A binder for this site on a bacterial KfrB domain-containing protein has to cover a chemically mixed surface. Valine and methionine side chains lie exposed on beta strands, with amides and charged groups close by. Burying the greasy groups is favorable, but any polar group buried along with them gives up water and needs a new partner.

The target sequence is: MKERLVVMNGQRVVQTSWGTPDEKNDMVGKANGVKPGVYNLHSASEADKKKSHEGQIVHSDKGAIYQKAGSYLVKHKPSDFDILPFAGSTVKISYSERGRAVTEAASQQQSRGLSR

The starting binder, a helical miniprotein of 89 residues, is: SMAEIRRLTREAYELIAELIQLSKEGRTGSPEAKRKIKRLMEVMRQLNRLGAPFKTQFRLIHKILDVGDLFEGSKFFERNLEKFFESDE

Folding the sequences together gives this model.
Amino acid sequence: MKERLVVMNGQRVVQTSWGTPDEKNDMVGKANGVKPGVYNLHSASEADKKKSHEGQIVHSDKGAIYQKAGSYLVKHKPSDFDILPFAGSTVKISYSERGRAVTEAASQQQSRGLSR
Amino acid sequence: SMAEIRRLTREAYELIAELIQLSKEGRTGSPEAKRKIKRLMEVMRQLNRLGAPFKTQFRLIHKILDVGDLFEGSKFFERNLEKFFESDE
């Protein structure tokens, strides 16, 4: 199923099945600091548990936690977490030997004031 | 004004339809397509500045994203869309 998150005007909206009669648009919350833009949730890669993943959490549902890590969108299993990170937080996620997620605050949460 | 919002909304939908037609004609890289993309994103910025209802803006942006699928690989389209989202902040 095609699924994307659109963030604009302080809102987060998930769109599914666009371009078909079954198209749905679900208001899932306020932007809460998630950068405006489009996030293709259906193209997210499963998190490699051998790596650390750093970036903003853009969306969470019962099936996945989506994190923008650099140029990639990564999804994590909610069942691996003791405490779920909220959408808008910028975190570093790594995994223990037992496969449990370890969440740390990232040091670079504000990048909008930097010139390129 | 509501009248200005309605006029700009109609213009946006007309531009979307024209871009879809240009895509069917294989003209996604034409100067005409580029002018319409720029005008469309400017109309969206004006709707935002005028306080157009979120539902109106949201429906339009989703249609614009549908056009983006037809304009796959167009850096001009991608850049103009990115600039719109940057200005939303």

All structures and binding effects described here are computed predictions, and none comes from a laboratory measurement. The starting binder meets the target mainly through its third and fourth helices. Each step alters the best design so far, called the parent, and is judged against it.

Step 1 changes binder histidine 62 to aspartate, in helix 3. In this variant, predicted recognition of the target is far poorer. His62 lies against target Gln15 and hydrogen bonds to it, whereas the variant cannot be placed reliably on the target. A short, negatively charged side chain probably cannot replace the ring's reach and surface. His62 stays.

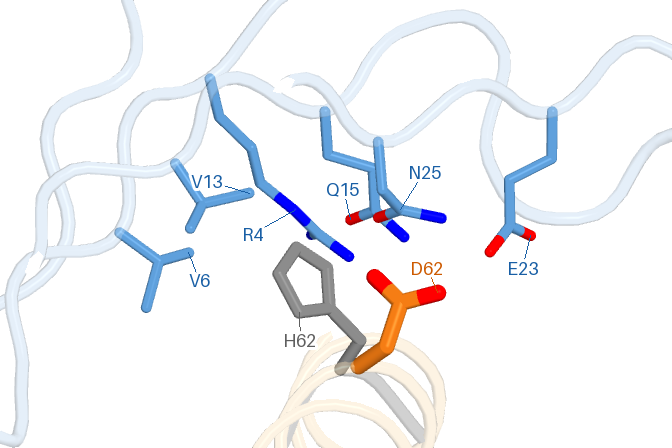
Histidine 62 to aspartate, overlaid on the parent's pose, with the old side chain gray, the new one orange and target residues, including Gln15 and Glu23, blue. Each close-up shows one of several predicted models, with close polar atoms joined by dashes; the text counts only contacts that most of the models share.

Step 2 changes aspartate 88 to methionine, in the binder's helix 4. The predicted binding verdict is steady. Both side chains touch target Met8 and Pro36, but only aspartate hydrogen bonds to the backbone of target Asn9. Extra nonpolar surface may roughly repay the lost bond. With no clear gain, the parent keeps Asp88.

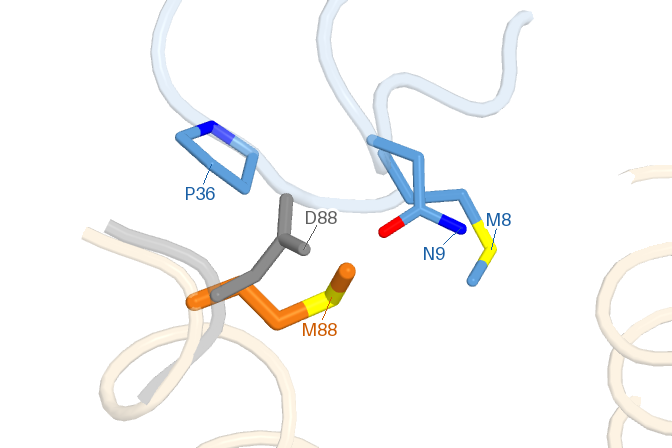
Aspartate 88 to methionine, beside target Met8, Asn9 and Pro36.

Step 3 changes binder leucine 65 to proline. This variant is expected to bind far more weakly than the parent. Leu65 rests on target Arg4 and Val38, and with proline no dependable complex emerges. Proline lacks the backbone NH that a helix uses for hydrogen bonding, so it likely distorts helix 3 as well as removing leucine's contacts. The change is dropped.

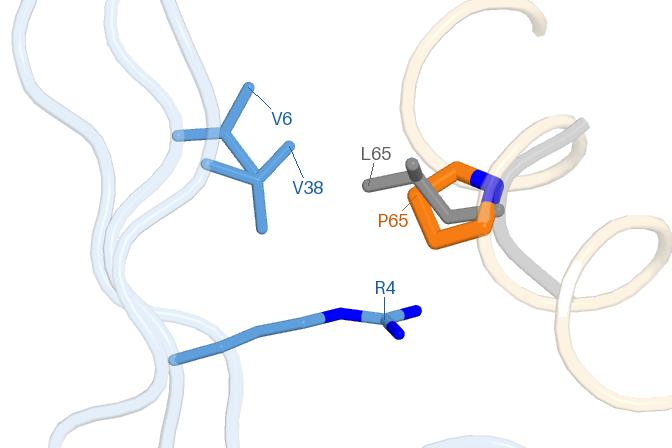
Leucine 65 to proline, overlaid on the parent's pose near target Arg4, Val6 and Val38.

Step 4 changes phenylalanine 85 to tyrosine, in the binder's helix 4. Think of it as a large downgrade to predicted binding. Phe85 sits among target Val6, Met8, Pro36, Gly37 and Val38, while the variant's placement is uncertain. Tyrosine adds only a hydroxyl, which suggests that this nonpolar patch has either no room or no partner for one. Phe85 is retained.

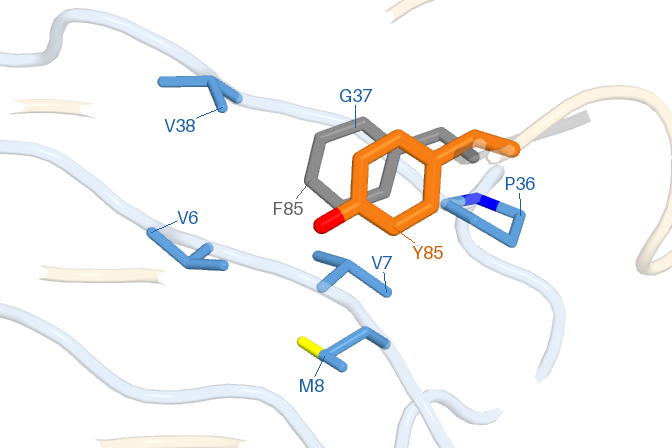
Phenylalanine 85 to tyrosine, overlaid on the parent's pose among target Val6, Met8, Pro36 and Val38.

For step 5, consider isoleucine 61 to valine together with leucine 65 to phenylalanine, both in the binder's helix 3. Relative to the parent, computed affinity is sharply lowered. Ile61 touches target Met8 and Leu65 touches target Arg4 and Val38, but the variant has no trustworthy binding geometry. Valine may leave a gap, or phenylalanine may crowd its neighbors. The two effects cannot be separated, and neither change is kept.

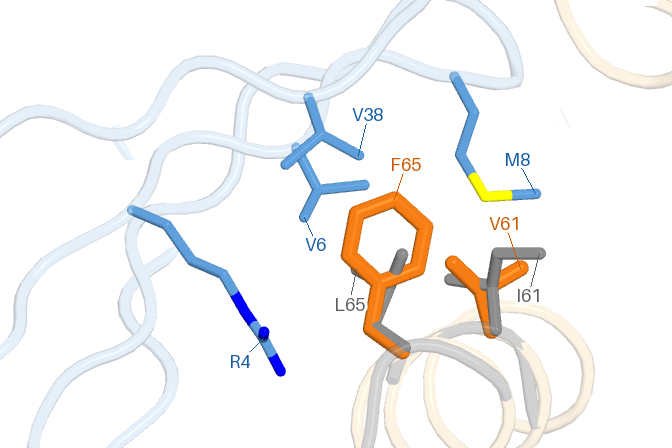
Isoleucine 61 to valine and leucine 65 to phenylalanine, overlaid on the parent's pose near target Arg4, Val6, Met8 and Val38.

Introduced into the parent in step 6, phenylalanine 85 to histidine produces a large loss in modelled binding. Histidine keeps a flat ring, yet no convincing fit replaces that of phenylalanine around target Val6, Met8 and Pro36. The smaller, more polar ring would probably shed water from its nitrogens and get little in return. The parent is unchanged.

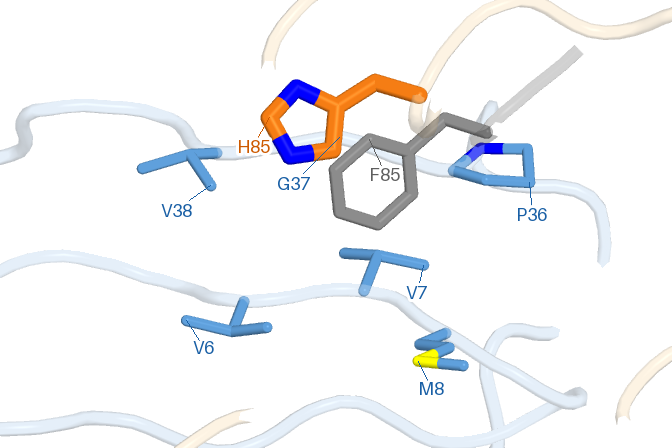
Phenylalanine 85 to histidine, with target Val6, Met8, Pro36, Gly37 and Val38.

Step 7 changes binder glutamine 57 to histidine, in helix 3. Here recognition of the target is predicted to be much poorer. Gln57 leans on target Met8 and hydrogen bonds to target Asn9, and the variant finds no well-defined position. A rigid ring may be unable to put a donor or acceptor where the flexible amide does. Gln57 remains.

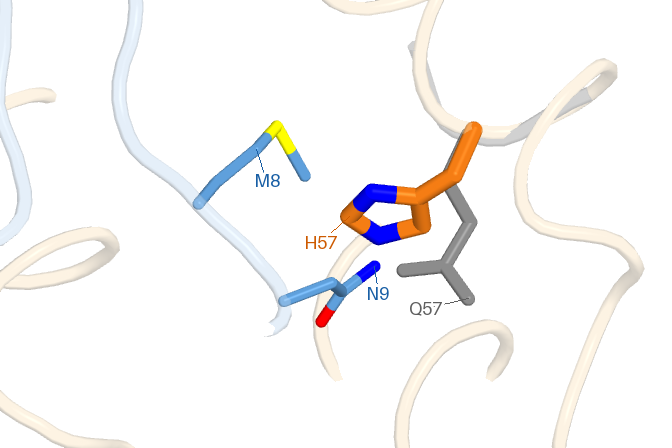
Glutamine 57 to histidine, overlaid on the parent's pose beside target Met8 and Asn9.

Step 8 changes phenylalanine 84 to lysine, in the binder's helix 4. The computed verdict is that binding worsens. Phe84 covers part of target Met8, while lysine makes no lasting contact with the target. Methionine pairs well with aromatic rings, and a charged side chain presumably prefers to point into water. The change is not carried forward.

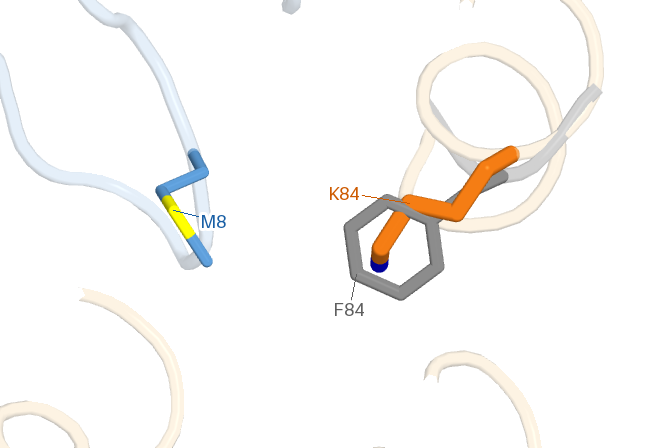
Phenylalanine 84 to lysine, next to target Met8.

Step 9 changes binder phenylalanine 54 to asparagine, in helix 3. This variant is expected to bind far more strongly than the parent. Phe54 presses against target Asn9, Gln11 and Val13. Asn54 instead hydrogen bonds to Asn9, and binder Phe58 gains contact with Gln11. The likely explanation is that the bulky ring covers amides without satisfying them, whereas a small amide offers a partner and leaves room. This variant becomes the parent.

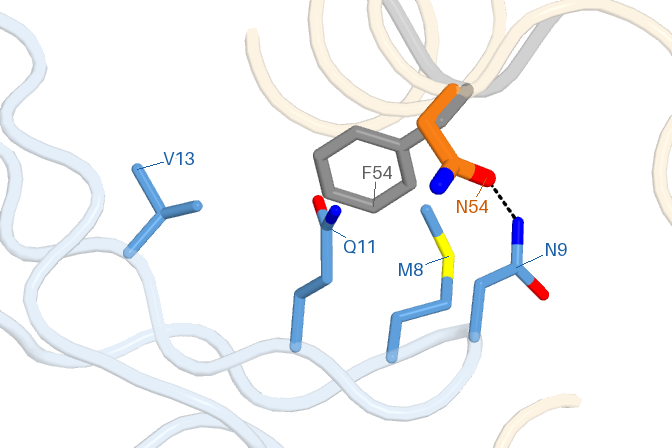
Phenylalanine 54 to asparagine, with target Met8, Asn9, Gln11 and Val13.

Step 10 changes binder arginine 45 to valine, in helix 2, and leucine 65 to valine, in helix 3. Think of the pair as an upgrade to predicted binding. Position 45 has no persistent target contact either way, and Val65 keeps leucine's contacts with target Arg4 and Val38. Elsewhere, binder Phe58 gains a backbone hydrogen bond with target Gln15, binder Ile61 reaches target Val6, and binder Asp66 meets target Trp18, though binder His62 loses a hydrogen bond to target Glu23. The smaller residue at 65 may let the helix settle differently, but neither change can be credited alone. Both are carried forward.

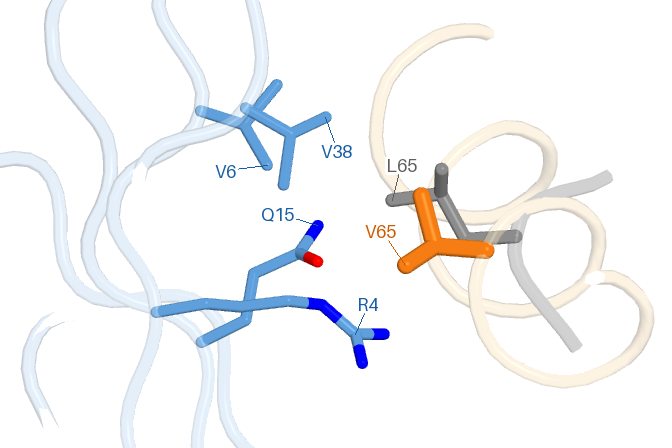
Leucine 65 to valine, near target Arg4, Val6, Gln15 and Val38.

For step 11, consider phenylalanine 58 to glutamate, in the binder's helix 3. Predicted affinity is greatly lowered relative to the new parent. Phe58 spreads over target Val6, Met8, Gln11 and Val13, while the variant cannot be docked with any certainty. Burying a carboxylate on this largely nonpolar strand surface is probably very costly. Phe58 stays.

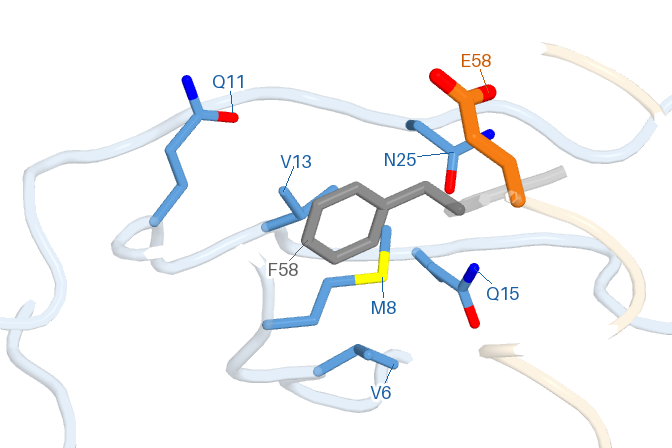
Phenylalanine 58 to glutamate, with target Val6, Met8, Gln11, Val13 and Gln15.

Introduced together into the parent in step 12, glutamine 57 to valine and phenylalanine 85 to asparagine produce a large loss in computed binding. No reliable arrangement of the complex results. Valine's side chain cannot make glutamine's hydrogen bond to target Asn9, and asparagine is small and polar for the patch around target Met8 and Val38. Either could be responsible, and both are discarded.

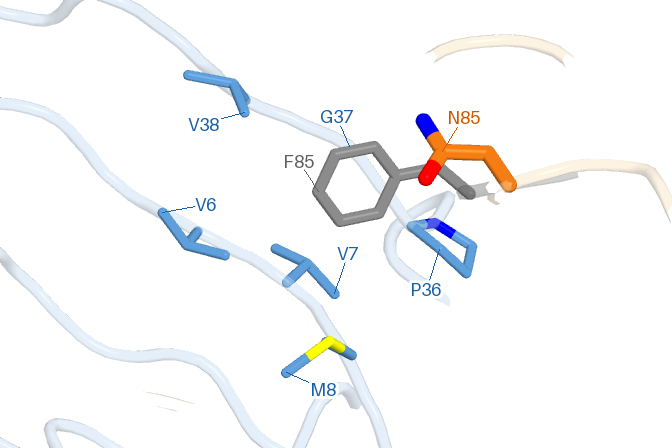
Phenylalanine 85 to asparagine, overlaid on the parent's pose among target Val6, Met8, Pro36 and Val38.

Step 13 changes binder phenylalanine 58 to methionine and isoleucine 61 to methionine. In this variant, modelled recognition of the target is poorer. Met58 still touches target Val6, Met8 and Val13, but the contact with Gln11 and the backbone hydrogen bond with Gln15 disappear. Met61 keeps target Met8 and loses Val6. Both replacements are nonpolar, so shape and rigidity seem to matter as well. Neither is kept.

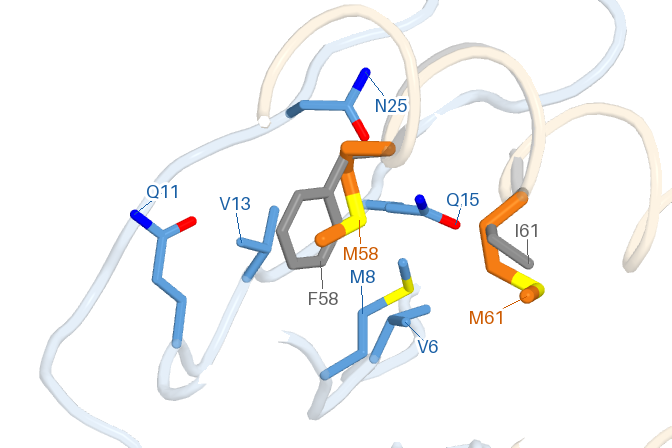
Phenylalanine 58 to methionine and isoleucine 61 to methionine, with target Val6, Met8, Gln11 and Val13.

Step 14 changes binder phenylalanine 85 to histidine again, now in a parent carrying Val45, Asn54 and Val65. The predicted verdict is that binding is much worsened. Phe85 occupies the same patch around target Met8 and Pro36 as before, and the variant again lacks a credible placement. Gains elsewhere apparently cannot make up for a polar ring here, so the parent stands.

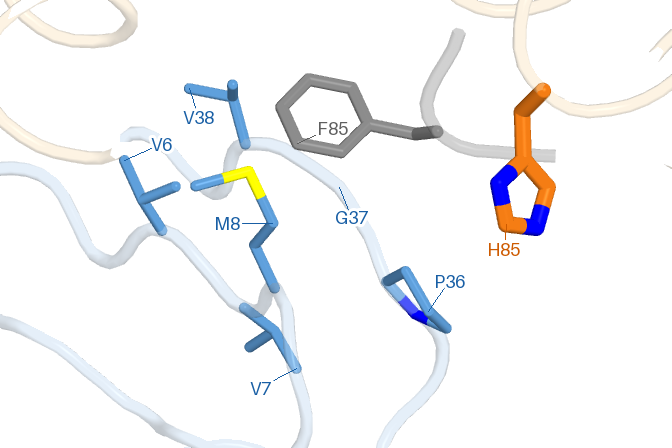
Phenylalanine 85 to histidine, overlaid on the parent's pose near target Val6, Met8, Pro36 and Val38.

Step 15 changes binder phenylalanine 58 to methionine on its own. The variant is predicted to show far weaker binding than the parent. As in step 13, Met58 holds target Val6, Met8 and Val13 and loses Gln11 and Gln15. A new hydrogen bond from binder Asn54 to target Gln11 does not rescue it, and the broad ring probably covers these strands better than a flexible chain. The milder loss in step 13 hints that Met61 partly compensates, although the contacts do not show how. Phe58 is retained.

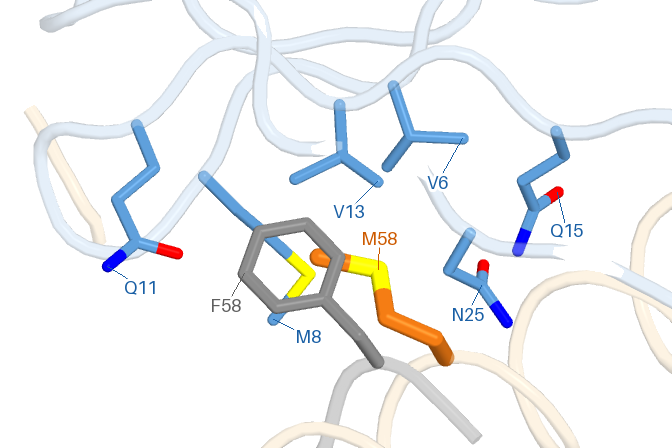
Phenylalanine 58 to methionine, beside target Val6, Met8, Gln11, Val13 and Gln15.

Step 16 changes aspartate 66 to tyrosine, in the binder's helix 3. Think of it as an upgrade to modelled binding. Asp66 forms a salt bridge with target Arg4 and touches target Trp18, but it also sits near the like charge of target Glu23. Tyr66 gives up the bridge and lies against Trp18 and Gly19 in a target loop. Binder His62 gains hydrogen bonding with Trp18, and binder Val65 trades target Val38 for Trp18. Relief of repulsion and a broader surface against the tryptophan plausibly outweigh the lost ion pair. Tyr66 joins the parent.

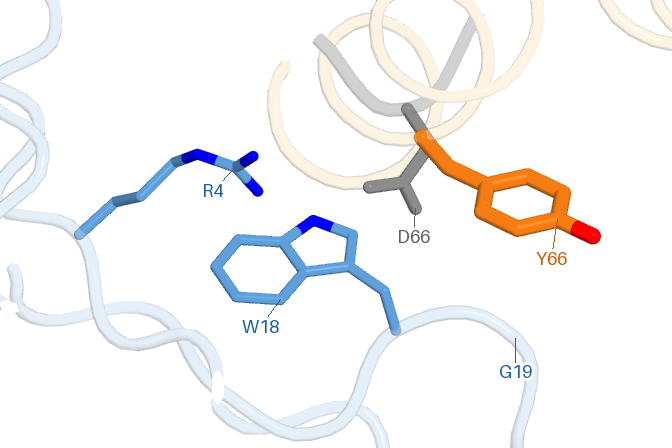
Aspartate 66 to tyrosine, with target Arg4, Trp18 and Gly19.

For step 17, consider binder histidine 62 to glycine. Relative to the parent, expected affinity is steeply lowered. His62 now nestles among target Gln15, Trp18 and Glu23, hydrogen bonding with Trp18 and the backbone of Thr16. Glycine only grazes target Gln15, Trp18 and Gly19. Binder Tyr66 also loses Trp18, and binder Asp69 loses its salt bridge to target Lys2. The histidine seems to organize this end of the interface, and glycine may loosen the helix too. The change is rejected.

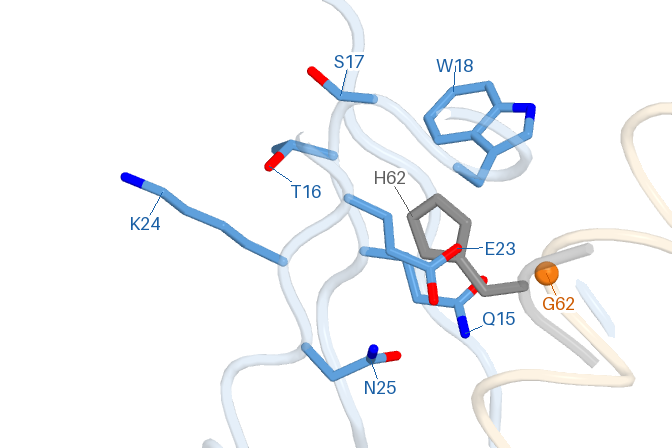
Histidine 62 to glycine, with target Gln15, Thr16, Trp18 and Glu23.

The best design overall is the one from step 16, which carries arginine 45 to valine, phenylalanine 54 to asparagine, leucine 65 to valine and aspartate 66 to tyrosine. It is predicted to bind far better than the start, and its interface is modelled with confidence.

Its sequence is: SMAEIRRLTREAYELIAELIQLSKEGRTGSPEAKRKIKRLMEVMVQLNRLGAPNKTQFRLIHKIVYVGDLFEGSKFFERNLEKFFESDE

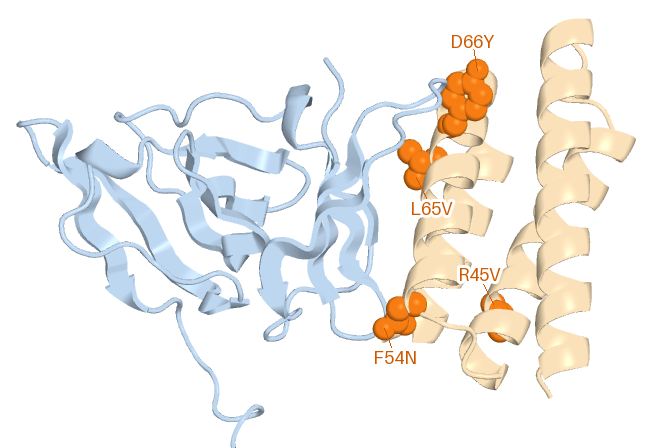
The whole final complex, with the target pale blue, the binder pale orange and the side chains that differ from the start as orange spheres.

For this target, the predictions favor a well-fitted nonpolar center over its Val6 and Met8, supplied by binder Phe58, Ile61, Phe84 and Phe85. Phenylalanine outperforms every alternative tried at 58 and 85, even methionine at the first and tyrosine at the second. Around target Asn9 the predictions favor amides that can hydrogen bond, as binder Asn48, Asn54 and Gln57 do. Near target Trp18 they favor histidine at binder position 62 and tyrosine at 66, with valine at 65, though that valine is tested only alongside Val45. Salt bridges line the modelled rim, joining binder Lys63 to target Glu23, binder Asp69 to target Lys2 and Arg4, and binder Glu89 to target Lys35. Binder position 88 accepts either aspartate or methionine.

The predictions disfavor charged or polar side chains in the binder's nonpolar center, a bulky ring at 54, histidine at 57, proline within helix 3 and a shorter side chain at 62. Overall, they reward nonpolar side chains shaped to the target's greasy surface and hydrogen-bonding partners for the polar groups around it.